Side-chain replacements in a nanobody against a single-stranded DNA-binding protein

Target, a single-stranded DNA-binding protein from a Saprospiraceae bacterium: MKNLFNTVQLIGHLGQKPEIFTLETGRMVARVSLATNEQYYSSSGEKVNNTSWHNLVAWDKKANFLEKYFAKGNRVLVHGRIATRQYEDKNGIKRNVTEVIVSDLMKFDKSEV

Starting nanobody: QVKLQESGGGLVQPGGSLRLSCASSVPVSSIVSMGWYRQAPGKQRELVAGIDRDGDTKYADSVKGRFTISRDDAKNTVFLQMNSLTTEDTAVYYCNALNWPPLSLEKYWGQGTQVTVSS

Predicted structure:
């Protein structure tokens, strides 16, 4: 049963080639940004585009899958959960970052070349 | 900055035990991965044990069955229980942590604590 208290679905484009890292425990993690775009029309009829960026994090098998089969610009559907964590920046200031922890990921069909 | 402070080192006889502690300036539950490394005189620093946020662990073959890594989120501390110590375990032991800013991957090290195993 999926966790209904914390779930998100996003459709968008990857901002870069996914990067992978292996922890000391042997676990794999990948991260990559995802752009989601919205369009609407202003009262004057002008088209307005808005882009939001999301931090994707994938673990273990999903990390390997993301690293192996995905690239910058791929259009993807992501299911996951939102998690916030703290880190300390170079100036010693505690910051929060919000990430999407990937549970399921699929690439939309790529045109044949 | 993540700051790490080791304690619990000292002089111990072969066959003895020590418990090392690594106190963190930030919640250990928020750190991606932590571990213990050691460096003997004239040797390279080597991984001894690691633990991640989910509690998964890994040990060097030379310490399996003798050493146990654990963490206590309430005390904000990672521990290394070292049993059945031998002279080969003599080294400076360093705690490390992996901090994971959005655009980088950063490792932090404690200052080290000396463990000496001798008669």
């Amino acid at each position: 049963m999926k966790n209904l208290f914390n779930t998100v679905q996003l459709i968008g484009h990857l901002g870069q080639k996914p990067e992978i890292f292996t922890l000391e425990t042997g676990r794999m993690v990948a991260r990559v940004s995802l752009a989601t775009n919205e369009q609407y029309y202003s009262s004057s009829g002008e088209k307005v585009n808005n882009t939001s960026w999301h931090n994707l994090v994938a673990w273990d098998k999903k990390a390997n899958f993301l690293e192996k089969y995905f690239a910058k610009g791929n259009r993807v559907l992501v299911h996951g959960r939102i998690a916030t964590r703290q880190y300390e920046d170079k100036n010693g200031i505690k910051r929060n970052v919000t990430e999407v922890i990937v549970s399921d990921l699929m690439k939309f069909d790529k045109s044949e070349v | 900055q993540v700051k790490l402070q080791e304690s619990g080192g000292g002089l111990v006889q072969p066959g003895g035990s020590l418990r090392l502690s690594c106190a963190s300036s930030v919640p250990v539950s928020s750190i991606v991965s932590m571990g213990w490394y050691r460096q003997a005189p004239g040797k390279q620093r080597e991984l001894v044990a690691g633990i991640d946020r989910d509690g998964d662990t890994k040990y060097a073959d030379s310490v399996k069955g003798r050493f146990t890594i654990s963490r206590d989120d309430a005390k904000n501390t990672v521990f290394l229980q070292m049993n059945s110590l031998t002279t080969e375990d003599t080294a400076v032991y360093y705690c490390n942590a992996l901090n994971w800013p959005p655009l980088s991957l950063e490792k932090y090290w404690g200052q080290g604590t000396q463990v000496t195993v001798s008669s």

The site lies mainly on the target's strands, where Phe21, Leu23, Val29, Val57, Trp59, Tyr87 and Val97 offer nonpolar surface among Arg27, Arg31 and Arg85. A loop contributes Glu24 and Thr25. The binder's CDR3 covers much of this surface, with Trp100 touching the most target residues, while CDR1 meets target Leu23 and the aspartates of CDR2 pair with target Arg27.

Numbering is sequential along each chain, not by an antibody scheme. Each trial starts from the best design so far and is compared with it. All structures and binding effects are computed, not measured, and may be mistaken.

(1) In this binder, Pro102Gly is predicted to reduce binding. Pro102 in CDR3 rests against target Tyr87 and Val97, whereas the glycine variant has no reliable placement. Glycine removes the ring and frees the backbone, which the loop in its present form may not tolerate.

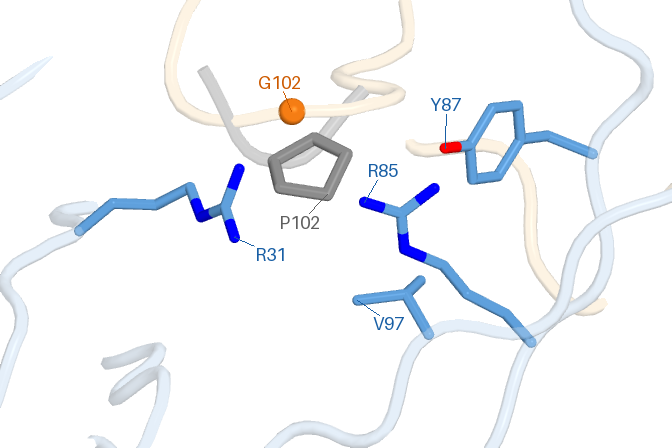
Pro102Gly near target Arg31, Arg85, Tyr87 and Val97, with the old side chain gray, the new one orange and target residues blue. Only one of the repeated predictions is pictured each time, with dashes for its possible hydrogen bonds; the text goes by what most predictions agree on, which may be fewer bonds.

(2) Ser33Arg probably leaves the binder holding the target less tightly. Ser33 in CDR1 lies against target Leu23, and with arginine the complex is poorly defined. A long, charged side chain may be hard to accommodate there.

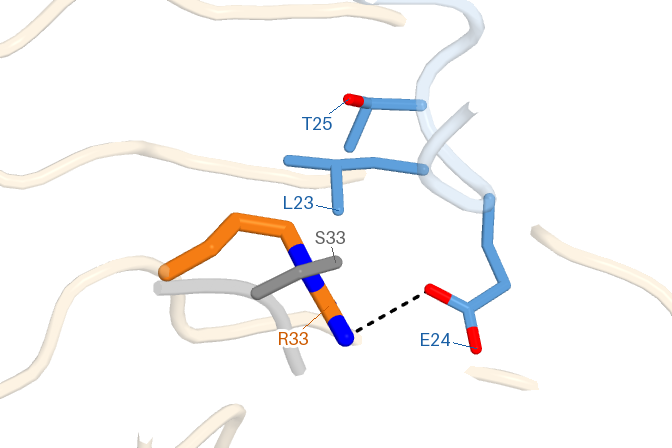
Ser33Arg near target Leu23, Glu24 and Thr25.

(3) With Ser33Leu, the complex is expected to form less readily. No dependable arrangement emerges, although leucine is chemically a natural partner for target Leu23. Size may therefore matter more than polarity.

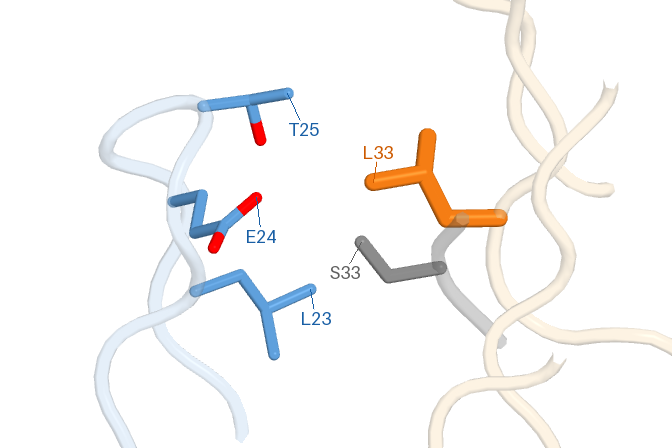
Ser33Leu beside target Leu23, Glu24 and Thr25.

(4) For Pro101Asn, predicted affinity declines. Pro101 in CDR3 touches target Tyr87 and hydrogen-bonds through its backbone to target Arg31. The variant cannot be placed with confidence, perhaps because a short amide is a poor substitute against the aromatic ring.

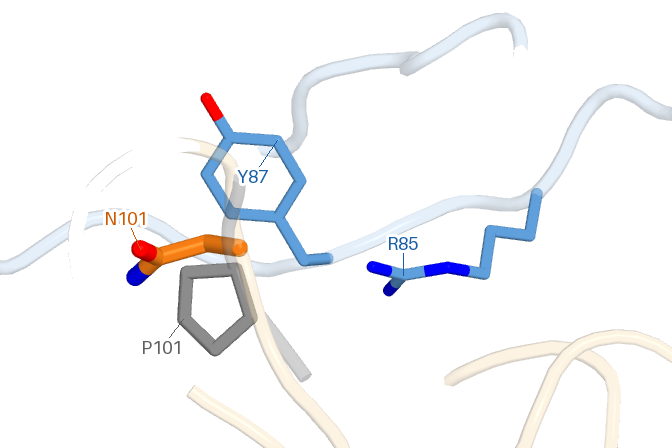
Pro101Asn near target Arg85 and Tyr87.

(5) Given Pro27Met, Gly50Arg and Tyr108Gln together, the expected binding is diminished. Originally, Pro27 in CDR1 grazes target Gln86, Gly50 in CDR2 grazes target Thr25, and Tyr108 in CDR3 has no lasting contact. The variant's position is uncertain. Arginine could crowd the space that glycine leaves, but no single replacement can be blamed.

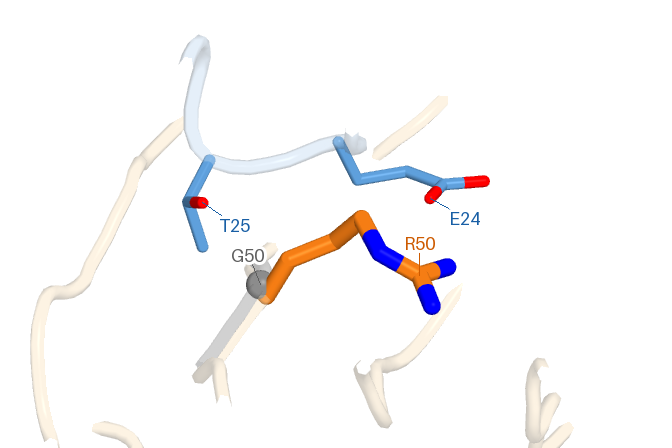
Gly50Arg near target Glu24 and Thr25, with the variant laid onto the earlier design's pose.

(6) Asn99Arg probably makes no real difference to predicted affinity. Asn99 in CDR3 only brushes target Tyr87 and Glu88. Arginine hydrogen-bonds to the backbone of that glutamate, and binder Asn96 gains a bond to target Glu24. These bonds may merely replace bonds to water, and the starting design is retained.

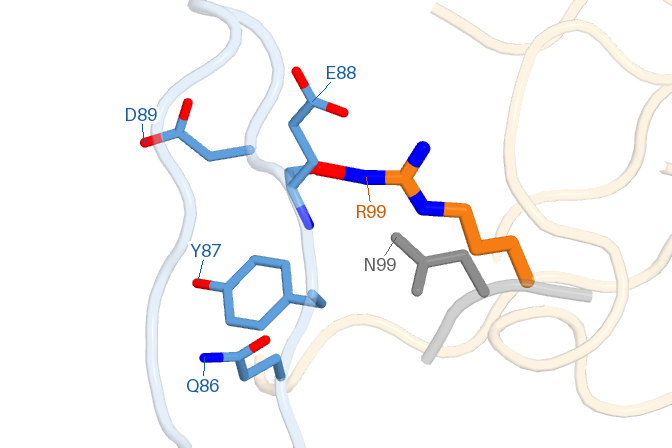
Asn99Arg near target Gln86, Tyr87, Glu88 and Asp89.

(7) In this binder, Lys58Gln is predicted to weaken binding. Lys58 in CDR2 lies along target Thr25, and the glutamine variant finds no convincing fit. Either lysine's longer hydrocarbon stem or its charge could matter beside this loop, which also carries the acidic Glu24.

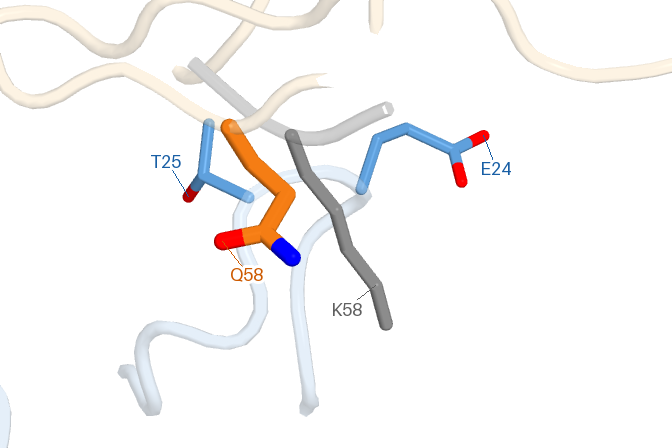
Lys58Gln near target Glu24 and Thr25.

(8) Ser33Asn is expected to leave the binder less tightly bound. Serine's contact with target Leu23 again gives way to an ill-defined complex. Even a modestly larger polar residue appears unwelcome.

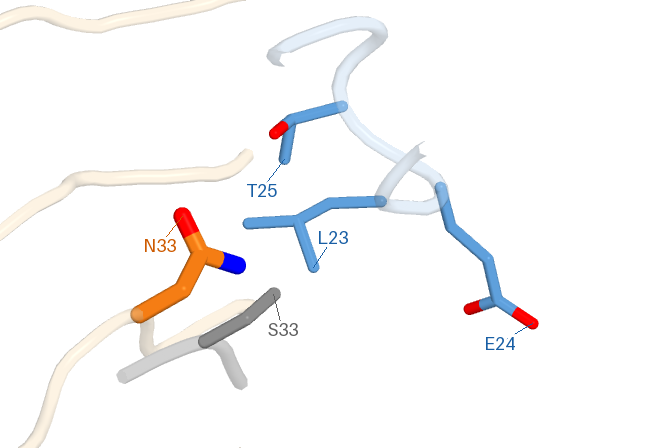
Ser33Asn near target Leu23, Glu24 and Thr25.

(9) With Tyr108Leu, the complex is expected to form about as readily. Neither side chain at this CDR3 position stays in contact with the target, which plausibly explains the indifference. Tyrosine is kept.

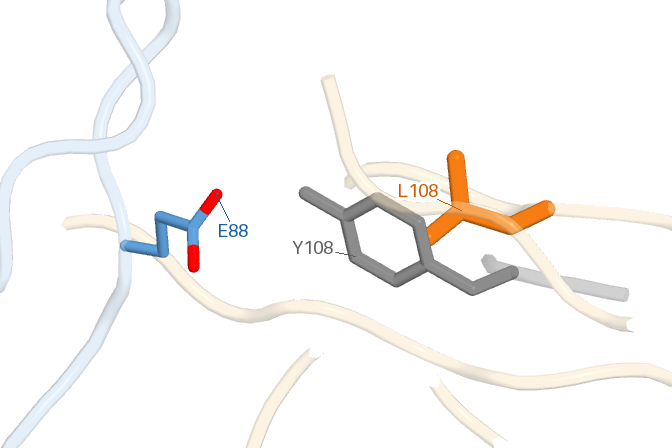
Tyr108Leu shown with target Glu88.

(10) For Ser33Ile, predicted affinity falls. The branched side chain replaces serine against target Leu23, and no trustworthy binding geometry results. Charged, polar and nonpolar substitutes, all larger than serine, have now fared worse, suggesting limited room.

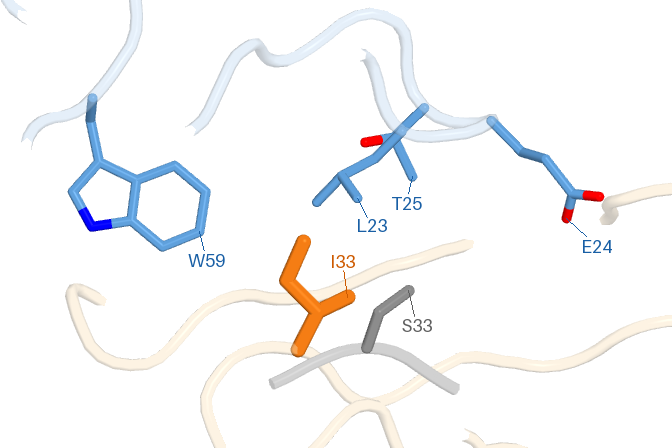
Ser33Ile near target Leu23, Glu24, Thr25 and Trp59.

(11) Given Asn96Tyr, the expected binding is improved. Asn96, at the base of CDR3, scarcely reaches target Glu24, whereas tyrosine lies against it. The larger ring probably fills space beside the glutamate, outweighing the lost contact between binder Ser33 and target Leu23. This variant becomes the best design so far.

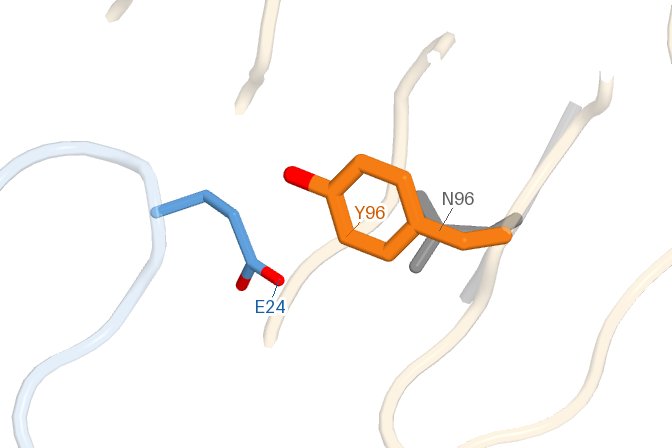
Asn96Tyr beside target Glu24.

(12) Asp52Ser, Arg53Pro and Leu103Gly together amount to a probable loss in computed affinity. In CDR2, Ser52 keeps only a trace of aspartate's contact with target Thr25, and the unchanged Asp56 loses its salt bridge to target Arg27. In CDR3, Gly103 hardly reaches target Arg31, against which leucine rested. Pro53 removes a positive charge near target Arg85, but any relief seems outweighed. The individual effects cannot be separated.

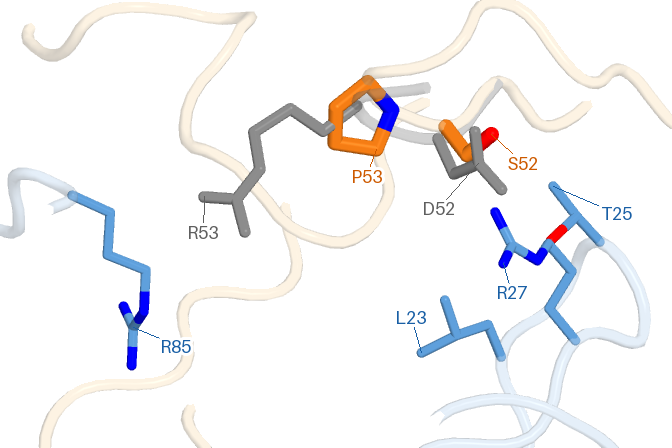
Asp52Ser and Arg53Pro near target Leu23, Thr25, Arg27 and Arg85.

(13) In the binder carrying Tyr96, Pro102Gly is predicted to reduce binding. Proline's contacts with target Tyr87 and Val97 give way to a backbone hydrogen bond to target Arg85. The backbones of binder Gln1 and Leu103 gain bonds to target Glu88 and Arg31, respectively, and binder Arg53 no longer sits near target Arg85. However, binder Val26 and Ser30 lose their contacts with target Glu88 and Gln86. The gains apparently do not repay the lost packing.

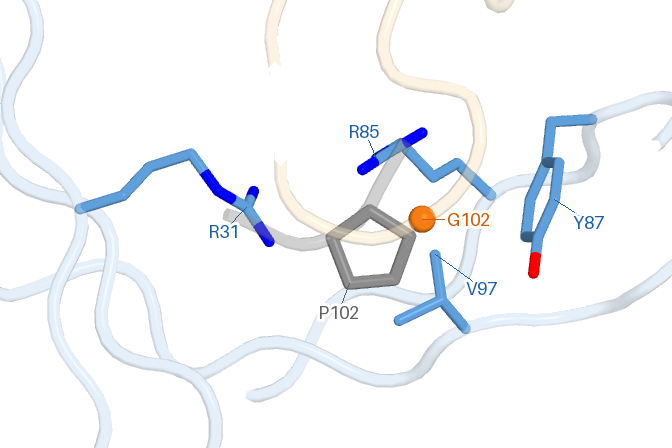
Pro102Gly near target Arg31, Arg85, Tyr87 and Val97.

(14) Pro101Gln is expected to leave the binder holding the target about as tightly. Glutamine, longer than asparagine, preserves the contact with target Tyr87 and trades the bond to target Arg31 for one to the backbone of target Glu88. Binder Leu98 reaches target Leu23, and the Pro102 backbone bonds to target Arg85, while binder Val26, Ser30 and Arg53 lose the same contacts as in the preceding trial. The changes seem to cancel, and the replacement is not adopted here.

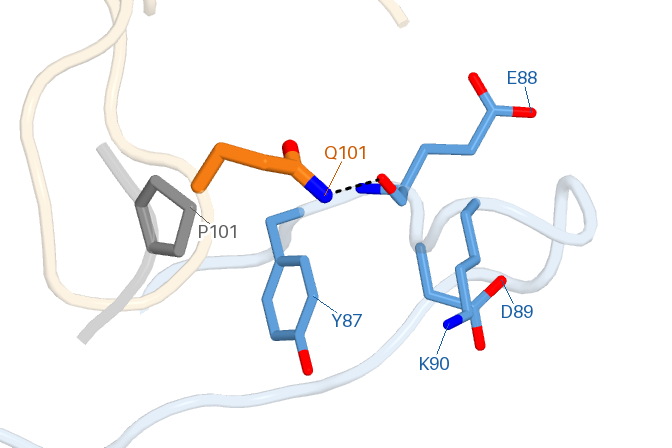
Pro101Gln near target Tyr87, Glu88, Asp89 and Lys90.

(15) With Pro27Glu, the complex is expected to form about as readily. Both residues only skim target Gln86 and Lys94, and the new charge makes no salt bridge with the lysine. The position appears peripheral, and proline stays.

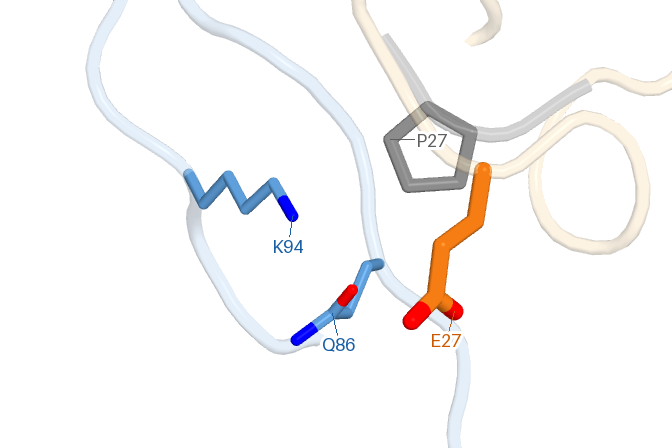
Pro27Glu near target Gln86 and Lys94.

(16) For Leu98Ile, Pro101Gln and Ser104Gln together, predicted affinity improves. Ile98 touches both Phe21 and Leu23 of the target, where leucine touched only Phe21. Gln101 has no persistent contact, and Gln104 exchanges serine's backbone bond to target Arg31 for a glancing approach to target Glu19. The backbones of binder Pro102 and Leu103 now bond to target Arg85 and Arg31, respectively, and binder Ser33 regains target Leu23. Binder Val26 and Ser30 again lose their contacts, and binder Arg53 is no longer close to target Arg85. CDR3 may sit better overall, but no one replacement can be credited, since similar shifts accompany Pro101Gln alone without benefit. All three are carried forward.

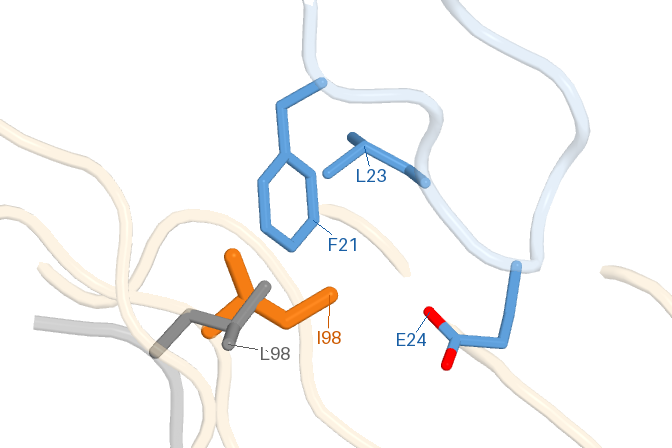
Leu98Ile near target Phe21, Leu23 and Glu24.

(17) Given Pro102Gly in this remodelled loop, the expected binding is improved. Glycine keeps the backbone bond to target Arg85 and gives up proline's contact with target Tyr87, which binder Gln101 takes over. Binder Leu103 also settles against target Asn55. Unlike in trials 1 and 13, the altered neighbours may be able to exploit the extra flexibility and keep the tyrosine covered. Gly102 is carried forward.

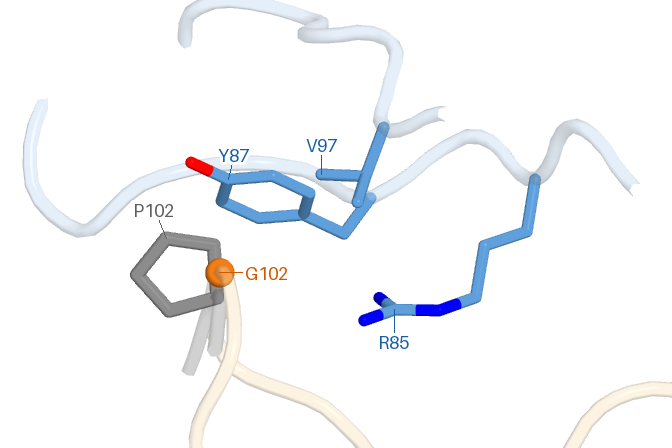
Pro102Gly near target Arg85, Tyr87 and Val97.

(18) Asp52His, Asp56Gln and Tyr96Phe together bring a large loss in predicted affinity. His52 and Gln56 both touch and hydrogen-bond to target Arg27, which Asp56 only grazed, and His52 also meets target Trp59. However, the Asp52 salt bridge to Arg27 is gone, and Phe96, lacking the hydroxyl, no longer stays against target Glu24. Binder Ser33, Gln101 and Leu105 lose target Leu23, Tyr87 and Val29, respectively. Neutral contacts may be poor substitutes for the charge pair, although the loss at position 96 could matter as much. None of the three is kept.

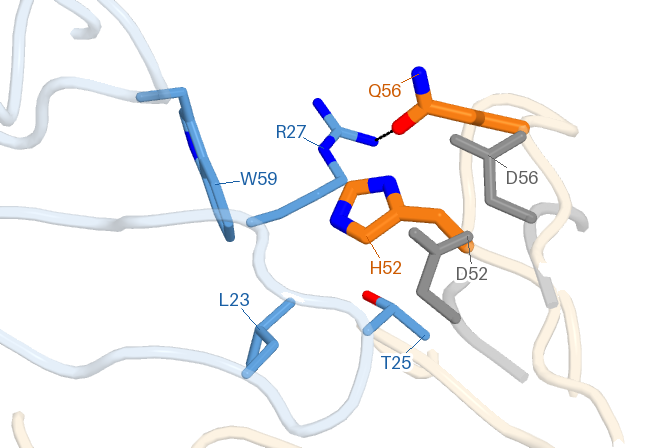
Asp52His and Asp56Gln near target Leu23, Thr25, Arg27 and Trp59.

The best design overall is that of trial 17, carrying Asn96Tyr, Leu98Ile, Pro101Gln, Pro102Gly and Ser104Gln. It is predicted to bind far better than the starting nanobody, with a confidently modelled interface.

Final nanobody: QVKLQESGGGLVQPGGSLRLSCASSVPVSSIVSMGWYRQAPGKQRELVAGIDRDGDTKYADSVKGRFTISRDDAKNTVFLQMNSLTTEDTAVYYCYAINWQGLQLEKYWGQGTQVTVSS

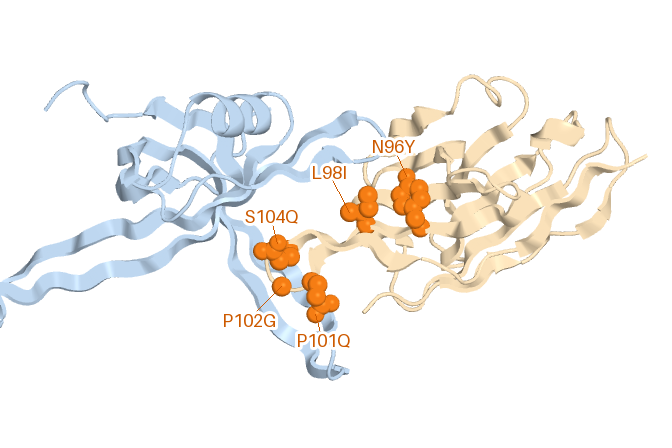
The final complex, with the target pale blue, the binder pale orange and side chains that differ from the start as orange spheres.

Against this target, the predictions favor nonpolar CDR3 side chains over the strands. Trp100, never varied, covers target Val29, Arg31, Val57 and Arg85, while Ile98 and Leu105 share target Phe21 and extend to Leu23 and Val29, respectively. At the loop's tip, the favored arrangement has Gln101 on target Tyr87, the Gly102 backbone bonded to target Arg85, and Leu103 and Gln104 bonded to target Arg31. Glycine at 102 helps only after the surrounding loop has changed.

Around target Glu24, the predictions favor tyrosine at binder position 96, alongside Tyr37, Leu47 and a salt bridge from Lys107. They also favor keeping Lys58 against target Thr25 and the acidic Asp52 and Asp54 facing target Arg27, although the evidence on charge there comes from combined replacements. They disfavor enlarging Ser33 or placing asparagine at 101, and show little to gain from the single replacements tried at binder positions 27, 99 and 108.